The surface this nanobody covers on the bacterial abortive phage resistance protein takes in a β-strand with hydrophobic side chains beside it, a lysine-bearing helix, and the loop that follows that helix. CDR3 lies along the strand, while CDR2 sits near the end of the helix.

Target sequence: MHYQQGGSQTGKRGYLERKVAIRDLKFERFLIVCEGEKTEPNYFKSFPIPEECLDIYGMGDNTLGIVRKALLLKQEGNYDQVWCVFDRDSFPAQKFNRAIELAGKNNINIAYSNEGFEIWYLLHFNFYDTAIPRREYKRMLSQLLDHRYQKNSETIYEELKSRQPDAIRNAKKLLTQYPSLHPVRDNPSTTVHLLVEQLNRFIVH

Starting nanobody: QLQLVESGGGLVQAGGSMRLSCAASRNVNWFGDGWHRQAPGKQRELVAKIADENTQYADSVKGRFTISRDNTKNTVYLQMNSLKVEDTAVYYCAAVWFARIKTYWGQGTQVTVSS

Predicted complex (target, then binder):
Amino acid sequence: MHYQQGGSQTGKRGYLERKVAIRDLKFERFLIVCEGEKTEPNYFKSFPIPEECLDIYGMGDNTLGIVRKALLLKQEGNYDQVWCVFDRDSFPAQKFNRAIELAGKNNINIAYSNEGFEIWYLLHFNFYDTAIPRREYKRMLSQLLDHRYQKNSETIYEELKSRQPDAIRNAKKLLTQYPSLHPVRDNPSTTVHLLVEQLNRFIVH
Amino acid sequence: QLQLVESGGGLVQAGGSMRLSCAASRNVNWFGDGWHRQAPGKQRELVAKIADENTQYADSVKGRFTISRDNTKNTVYLQMNSLKVEDTAVYYCAAVWFARIKTYWGQGTQVTVSS
Repeated sequence: MHYQQGGSQTGKRGYLERKVAIRDLKFERFLIVCEGEKTEPNYFKSFPIPEECLDIYGMGDNTLGIVRKALLLKQEGNYDQVWCVFDRDSFPAQKFNRAIELAGKNNINIAYSNEGFEIWYLLHFNFYDTAIPRREYKRMLSQLLDHRYQKNSETIYEELKSRQPDAIRNAKKLLTQYPSLHPVRDNPSTTVHLLVEQLNRFIVH
Repeated sequence: QLQLVESGGGLVQAGGSMRLSCAASRNVNWFGDGWHRQAPGKQRELVAKIADENTQYADSVKGRFTISRDNTKNTVYLQMNSLKVEDTAVYYCAAVWFARIKTYWGQGTQVTVSS
């Protein structure tokens, strides 16, 4: 971004210099648009990646609306990767298919979860291959975390990060057990691990 | 943007062997690379599937067919041994690009097993 108006010459220069330095280190800039307003954004913003490399939006909108927002933001920004994050239970199959088609035409990646995002959290602790109603997520996570799970947690990334390799392995194993790709039917399933793997390439220690 | 290029089909005598190859045009985060087949008058069926180190086979081909993957070449192979006339079909490779929630299919290659 090469616009900085007003009396902050230091701010304009600092922004441009940081942006150039990040690209010299081969950092990628991510746009992540989430269906949830708090859960997913709080998790993804907790990754130790420079803030200027992560633009994260929580929408509270339907699946097609999320993809349309991501497309609009993609056209107005300069991103290396664009991801939409949404749950199965928030969309009819017809709208889901339209959202996928629009995303694919515009190089927008999708991280979905069936029934909901918290299945990604559960896979940090155990492999689960039988359907879990989303009403059970809070109870199960509270037991596994040994404290009350809250959807707006700002600490969940840190609590889970040591188990993340297990979660990635479990998510992959889970997808391989389905004979074909049916995100609407495949409960449980998640592809959040794909986005997590991409973000992990750029973690700063 | 993903293209799958199949090769290796053709005519073979019963009891013979044949290897099919499926090369992908790019490396993507995908699982469920596999082979399906469609015999005349039948529906397309899964033959073999590979994801990481996990494999699945149709009962009719277990012990005779082996699926394998070369990650450095983005290529999946189907080694078919002890071929039977009943294995005659068009064979399709398939790959799943999970970040795009899409299955890609090859054009198909004819395998004909003569008695």

None of these binders has been made or assayed; structures and binding effects alike are computed. Numbering runs sequentially along each chain, without an antibody scheme. Each mutant is built on the best nanobody so far, the incumbent, and compared with it.

Q56L replaces a CDR2 glutamine that only grazes the target's Thr176 and Gln177. The Q56L form is predicted to perform far better than the start and becomes the incumbent. The leucine rests against target Gln177 and Pro179, and nearby the binder's Leu46 reaches that same proline while its Asn54 meets target Lys173. A nonpolar side chain probably covers the proline ring better than an amide does.

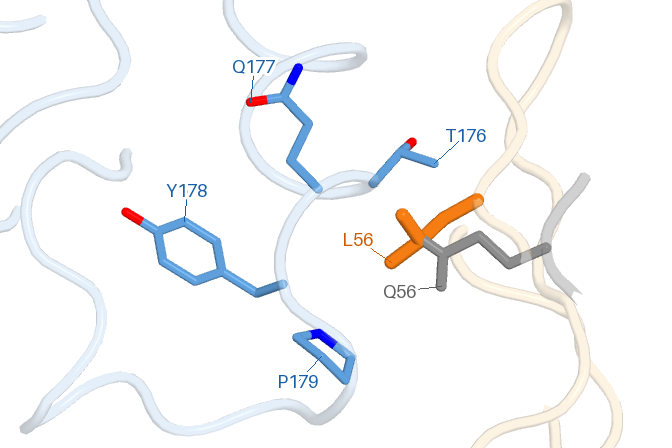
Q56L beside target Thr176, Gln177 and Pro179, with the old side chain gray, the new one orange and target residues blue. In every panel, a dashed line is a polar contact in that particular model; only those that persist from model to model count as bonds in the text.

T103N alters a CDR3 threonine in slight contact with target Leu181. Predicted binding goes down, so the threonine stays. The asparagine brushes the same leucine just as lightly, and the contacts do not explain the loss.

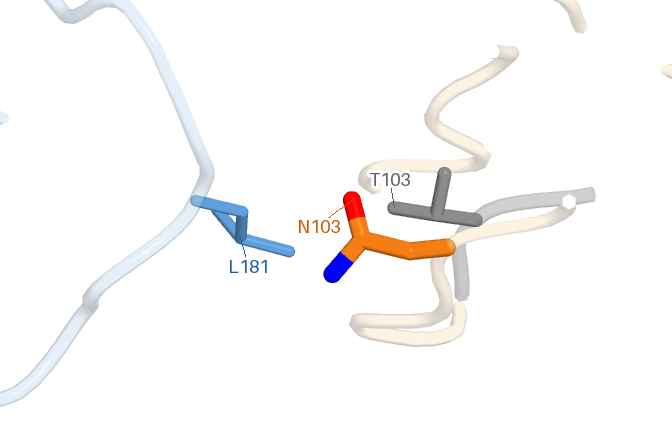
T103N next to target Leu181.

A51L enlarges a CDR2 alanine that hardly reaches target Thr176. The computed result is tighter binding, and the change is carried forward. The leucine lies against target Lys172, and the binder's Trp30 picks up target Leu194. The likely benefit is burial of the hydrocarbon part of the lysine side chain.

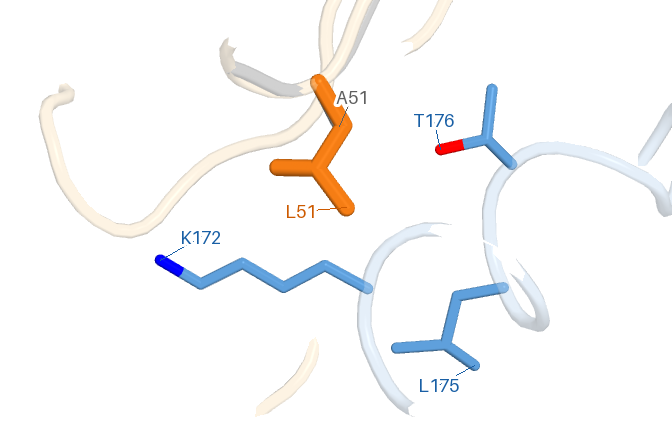
A51L with target Lys172, Leu175 and Thr176.

In W30L/D52W/E53Q, the original tryptophan touches target Leu194 and Gln198, the aspartate forms a salt bridge with target Lys172, and the glutamate skims target Arg169. From what the model says, this mutant likely diminishes binding greatly, and it is dropped. The new tryptophan spreads over target Arg169, Lys172 and Lys173, but the salt bridge is gone and the other two positions make no lasting contact. I suspect the lost charge pair, though this mutant cannot separate the three changes.

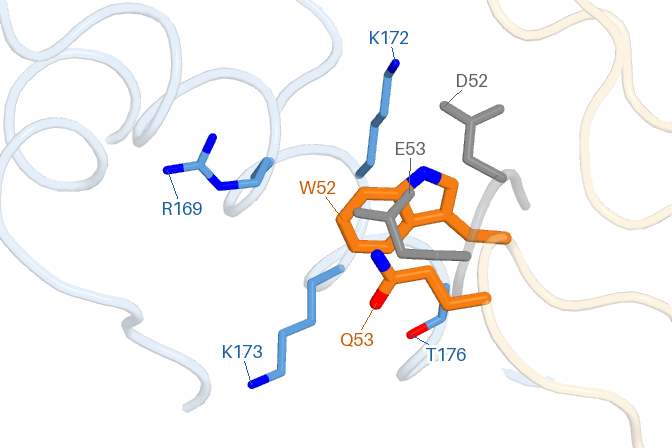
D52W and E53Q near target Arg169, Lys172 and Lys173.

K49L/F98P/R100Q replaces a lysine that hydrogen-bonds to the target backbone at Leu175 and Tyr178, a phenylalanine on target Leu175 and Leu181, and an arginine lying along target Asn107 to Asn109. In the prediction this form performs far worse than the incumbent, which stands. The binder's Leu49 still touches target Thr176 but cannot make the backbone bonds. Its Pro98 keeps both leucine contacts, and its Gln100 hydrogen-bonds to both asparagines. The binder's Asp52 also ends up near the like charge of target Glu197. Lost hydrogen bonds, repulsion and a proline-constrained CDR3 could all contribute.

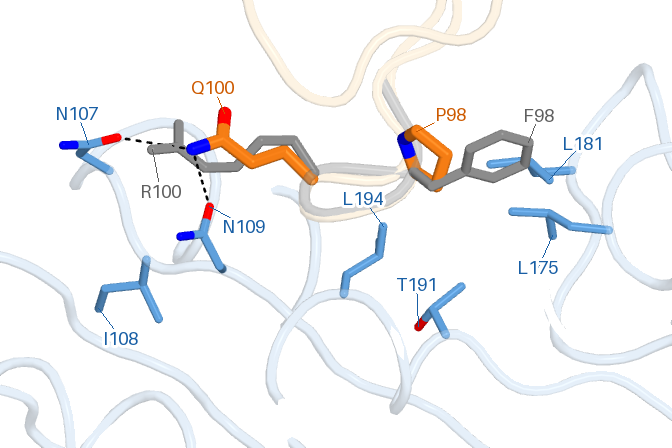
R100Q and F98P among target Asn107, Asn109, Leu175 and Leu181.

W30T/W97N/F98L removes three aromatic side chains: the first touches target Leu194 and Gln198, the second has no steady partner, and the third touches target Leu175 and Leu181. Predicted binding stays about where it was, and the incumbent is retained. The binder's Thr30 and Asn97 make no persistent contact, while its Leu98 keeps target Leu181. Apparently these large rings are dispensable, at least in this combination.

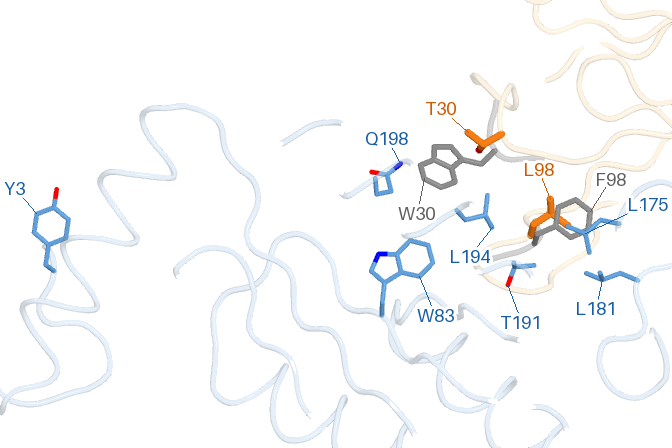
F98L and W30T with target Leu175, Leu181, Leu194 and Gln198.

W30S/G32E/D33L changes three CDR1 residues, of which only the tryptophan engages the target, at Leu194 and Gln198. Binding is computed to be tighter, making this the incumbent. Of the new side chains only the glutamate reaches the target, lightly, at Leu175 and Thr176. Meanwhile the binder's Lys49 shifts a backbone hydrogen bond from target Leu175 to Thr176 and gains contact with target Pro179. The gain may be indirect, through how the loops settle, and no single change can claim it.

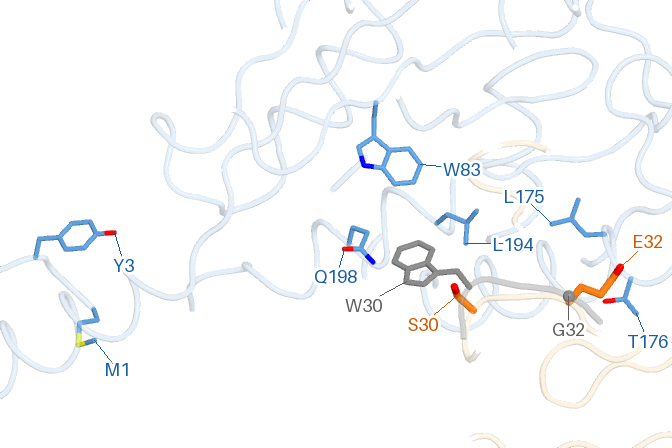
W30S and G32E with target Leu175, Thr176, Leu194 and Gln198.

D52A takes away the CDR2 carboxylate paired with target Lys172. The model says binding likely falls steeply, so the aspartate is kept. The mutant cannot be placed reliably on the target, leaving no new contacts to read. As a lone change, it suggests that the salt bridge helps anchor the complex.

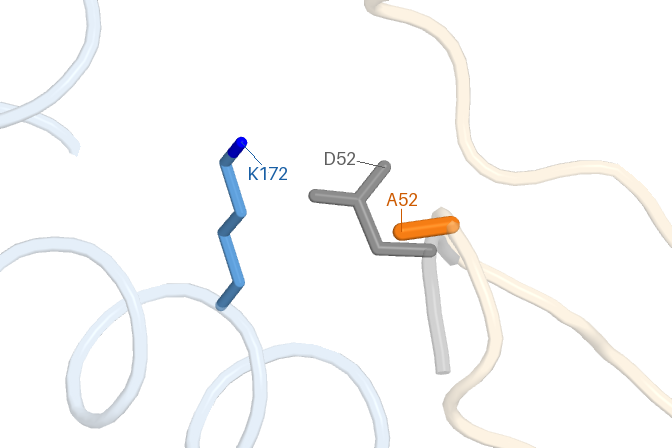
D52A laid onto the incumbent's pose, beside target Lys172.

F98L, now on its own, replaces the CDR3 ring that touches target Leu175, Leu181 and Thr191. The F98L form is predicted to perform on a par with the incumbent and is not adopted. The leucine retains only target Leu181, so a hydrophobic contact there may be most of what this position supplies.

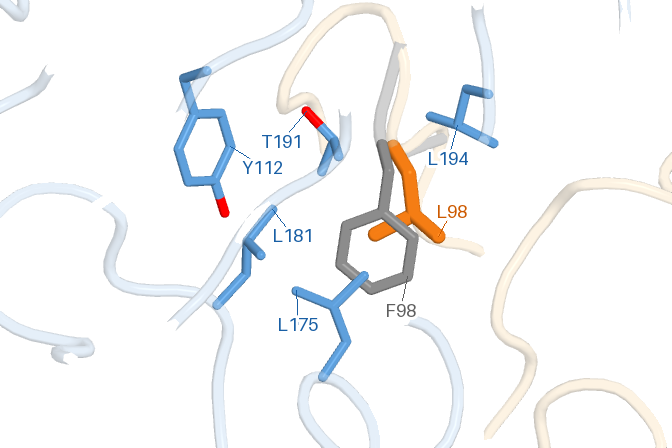
F98L among target Leu175, Leu181 and Thr191.

R100S shortens the CDR3 arginine that lies against target Asn107 and Asn109 and hydrogen-bonds to both. Modelled binding drops sharply, and the arginine stays. The nanobody takes a different pose, with the serine just brushing target His182. Serine is presumably too short to maintain the interactions that hold CDR3 along the strand.

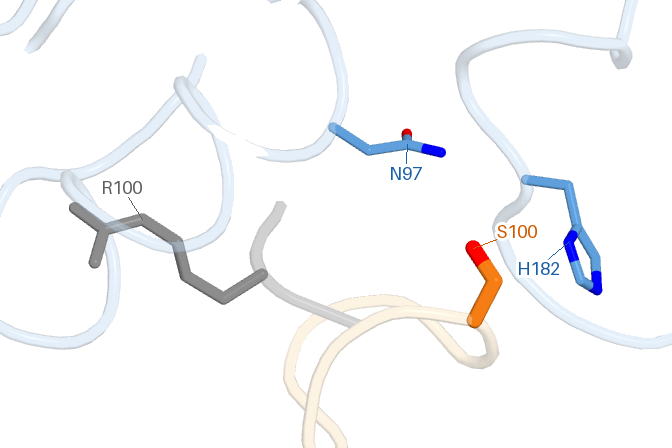
R100S near target Asn97 and His182, with the old binder laid onto the new pose.

L56I puts an isomer in place of the leucine on target Gln177 and Pro179. The calculation gives weaker binding, and the incumbent holds. Isoleucine touches target Thr176 instead, and the binder's Lys49 also loses the proline. Since glutamine too fares worse here, the site seems to need leucine's shape as well as its hydrophobicity.

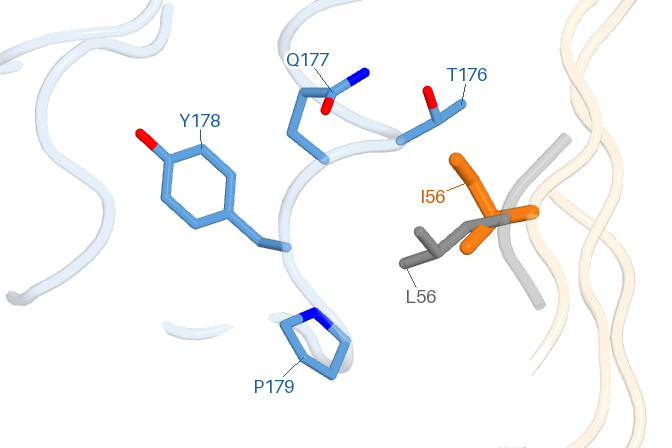
L56I beside target Thr176, Gln177 and Pro179.

A99L enlarges a CDR3 alanine that nestles against target Trp83 and Asn109 and shares a main-chain hydrogen bond with target Ile110. According to the model, binding likely suffers badly, and the change is discarded. No dependable pose emerges. With the two backbones so close, there is probably no room for leucine.

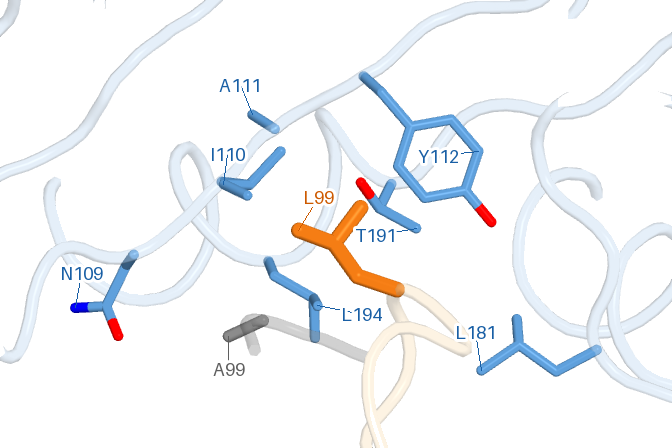
A99L laid onto the incumbent's pose, among target Asn109, Ile110 and Tyr112.

I101R changes the CDR3 isoleucine seated among target Ile100, Ile110, Tyr112, Leu181 and Pro183. This form is predicted to perform far worse than the incumbent and is set aside. The model finds no convincing placement, plausibly because burying a long, charged side chain in that nonpolar pocket is costly.

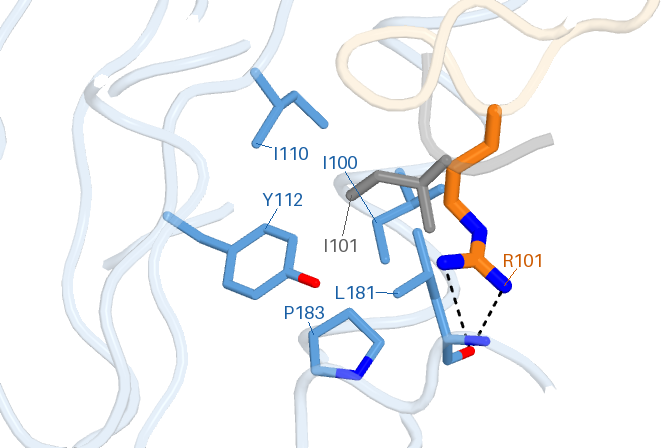
I101R with target Ile100, Ile110, Tyr112, Leu181 and Pro183.

D52T exchanges the aspartate bridging to target Lys172 for a neutral residue of similar size. Expected binding goes far down, and the aspartate remains. As with alanine, the pose is uncertain, which suggests that a hydroxyl cannot stand in for the negative charge.

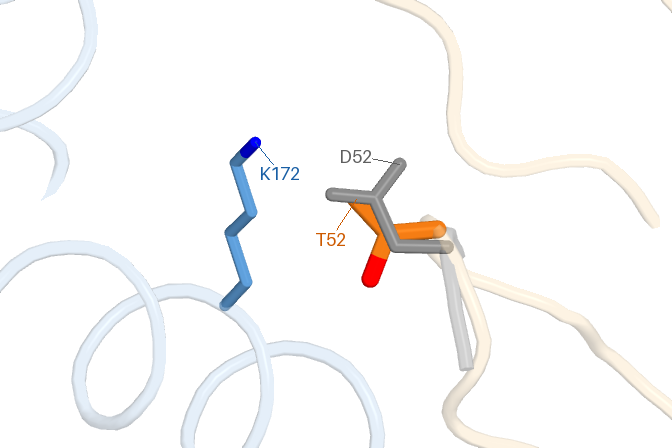
D52T laid onto the incumbent's pose, next to target Lys172.

E53R/L56I/I101L replaces the glutamate grazing target Arg169, the leucine on target Gln177 and Pro179, and the isoleucine in the hydrophobic pocket. Computed binding is weaker, leaving the incumbent in place. The binder's Arg53 finds no stable partner, its Leu101 keeps the pocket contacts, and its Ile56 again moves to target Thr176. L56I is unfavorable alone and could account for the loss; the effects of the other two are unresolved.

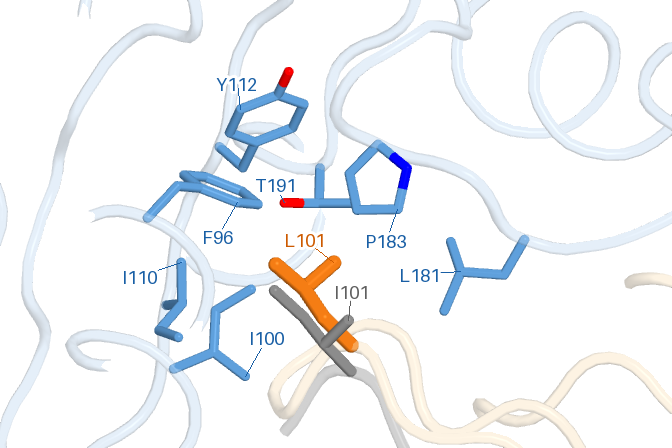
I101L among target Ile100, Ile110, Tyr112, Leu181 and Pro183.

The best design of the series is W30S/G32E/D33L/A51L/Q56L, which is predicted to bind far better than the start and has a confidently modelled interface.

Its sequence: QLQLVESGGGLVQAGGSMRLSCAASRNVNSFELGWHRQAPGKQRELVAKILDENTLYADSVKGRFTISRDNTKNTVYLQMNSLKVEDTAVYYCAAVWFARIKTYWGQGTQVTVSS

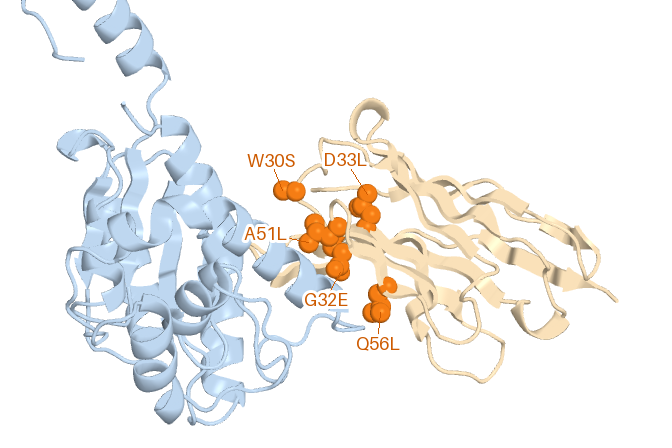
The whole final complex, with the target pale blue, the binder pale orange and side chains that differ from the start as orange spheres.

The predictions favor a binder that holds this target in two places. In CDR3, they favor a small residue at 99 where the backbones pair, arginine at 100 against target Asn107 and Asn109, and an aliphatic side chain at 101 in the pocket. Binder position 98 accepts phenylalanine or leucine, and 103 does better with threonine than asparagine. In CDR2, they favor aspartate at 52 and leucine at 51, both on target Lys172, and leucine at 56 over target Pro179. The binder's Lys49, bonded to the target backbone, and its CDR1 trio of Ser30, Glu32 and Leu33 are supported only by combined changes. The things to avoid in the binder are a neutral residue at 52, isoleucine or glutamine at 56, bulk at 99, a short side chain at 100 and a charge at 101.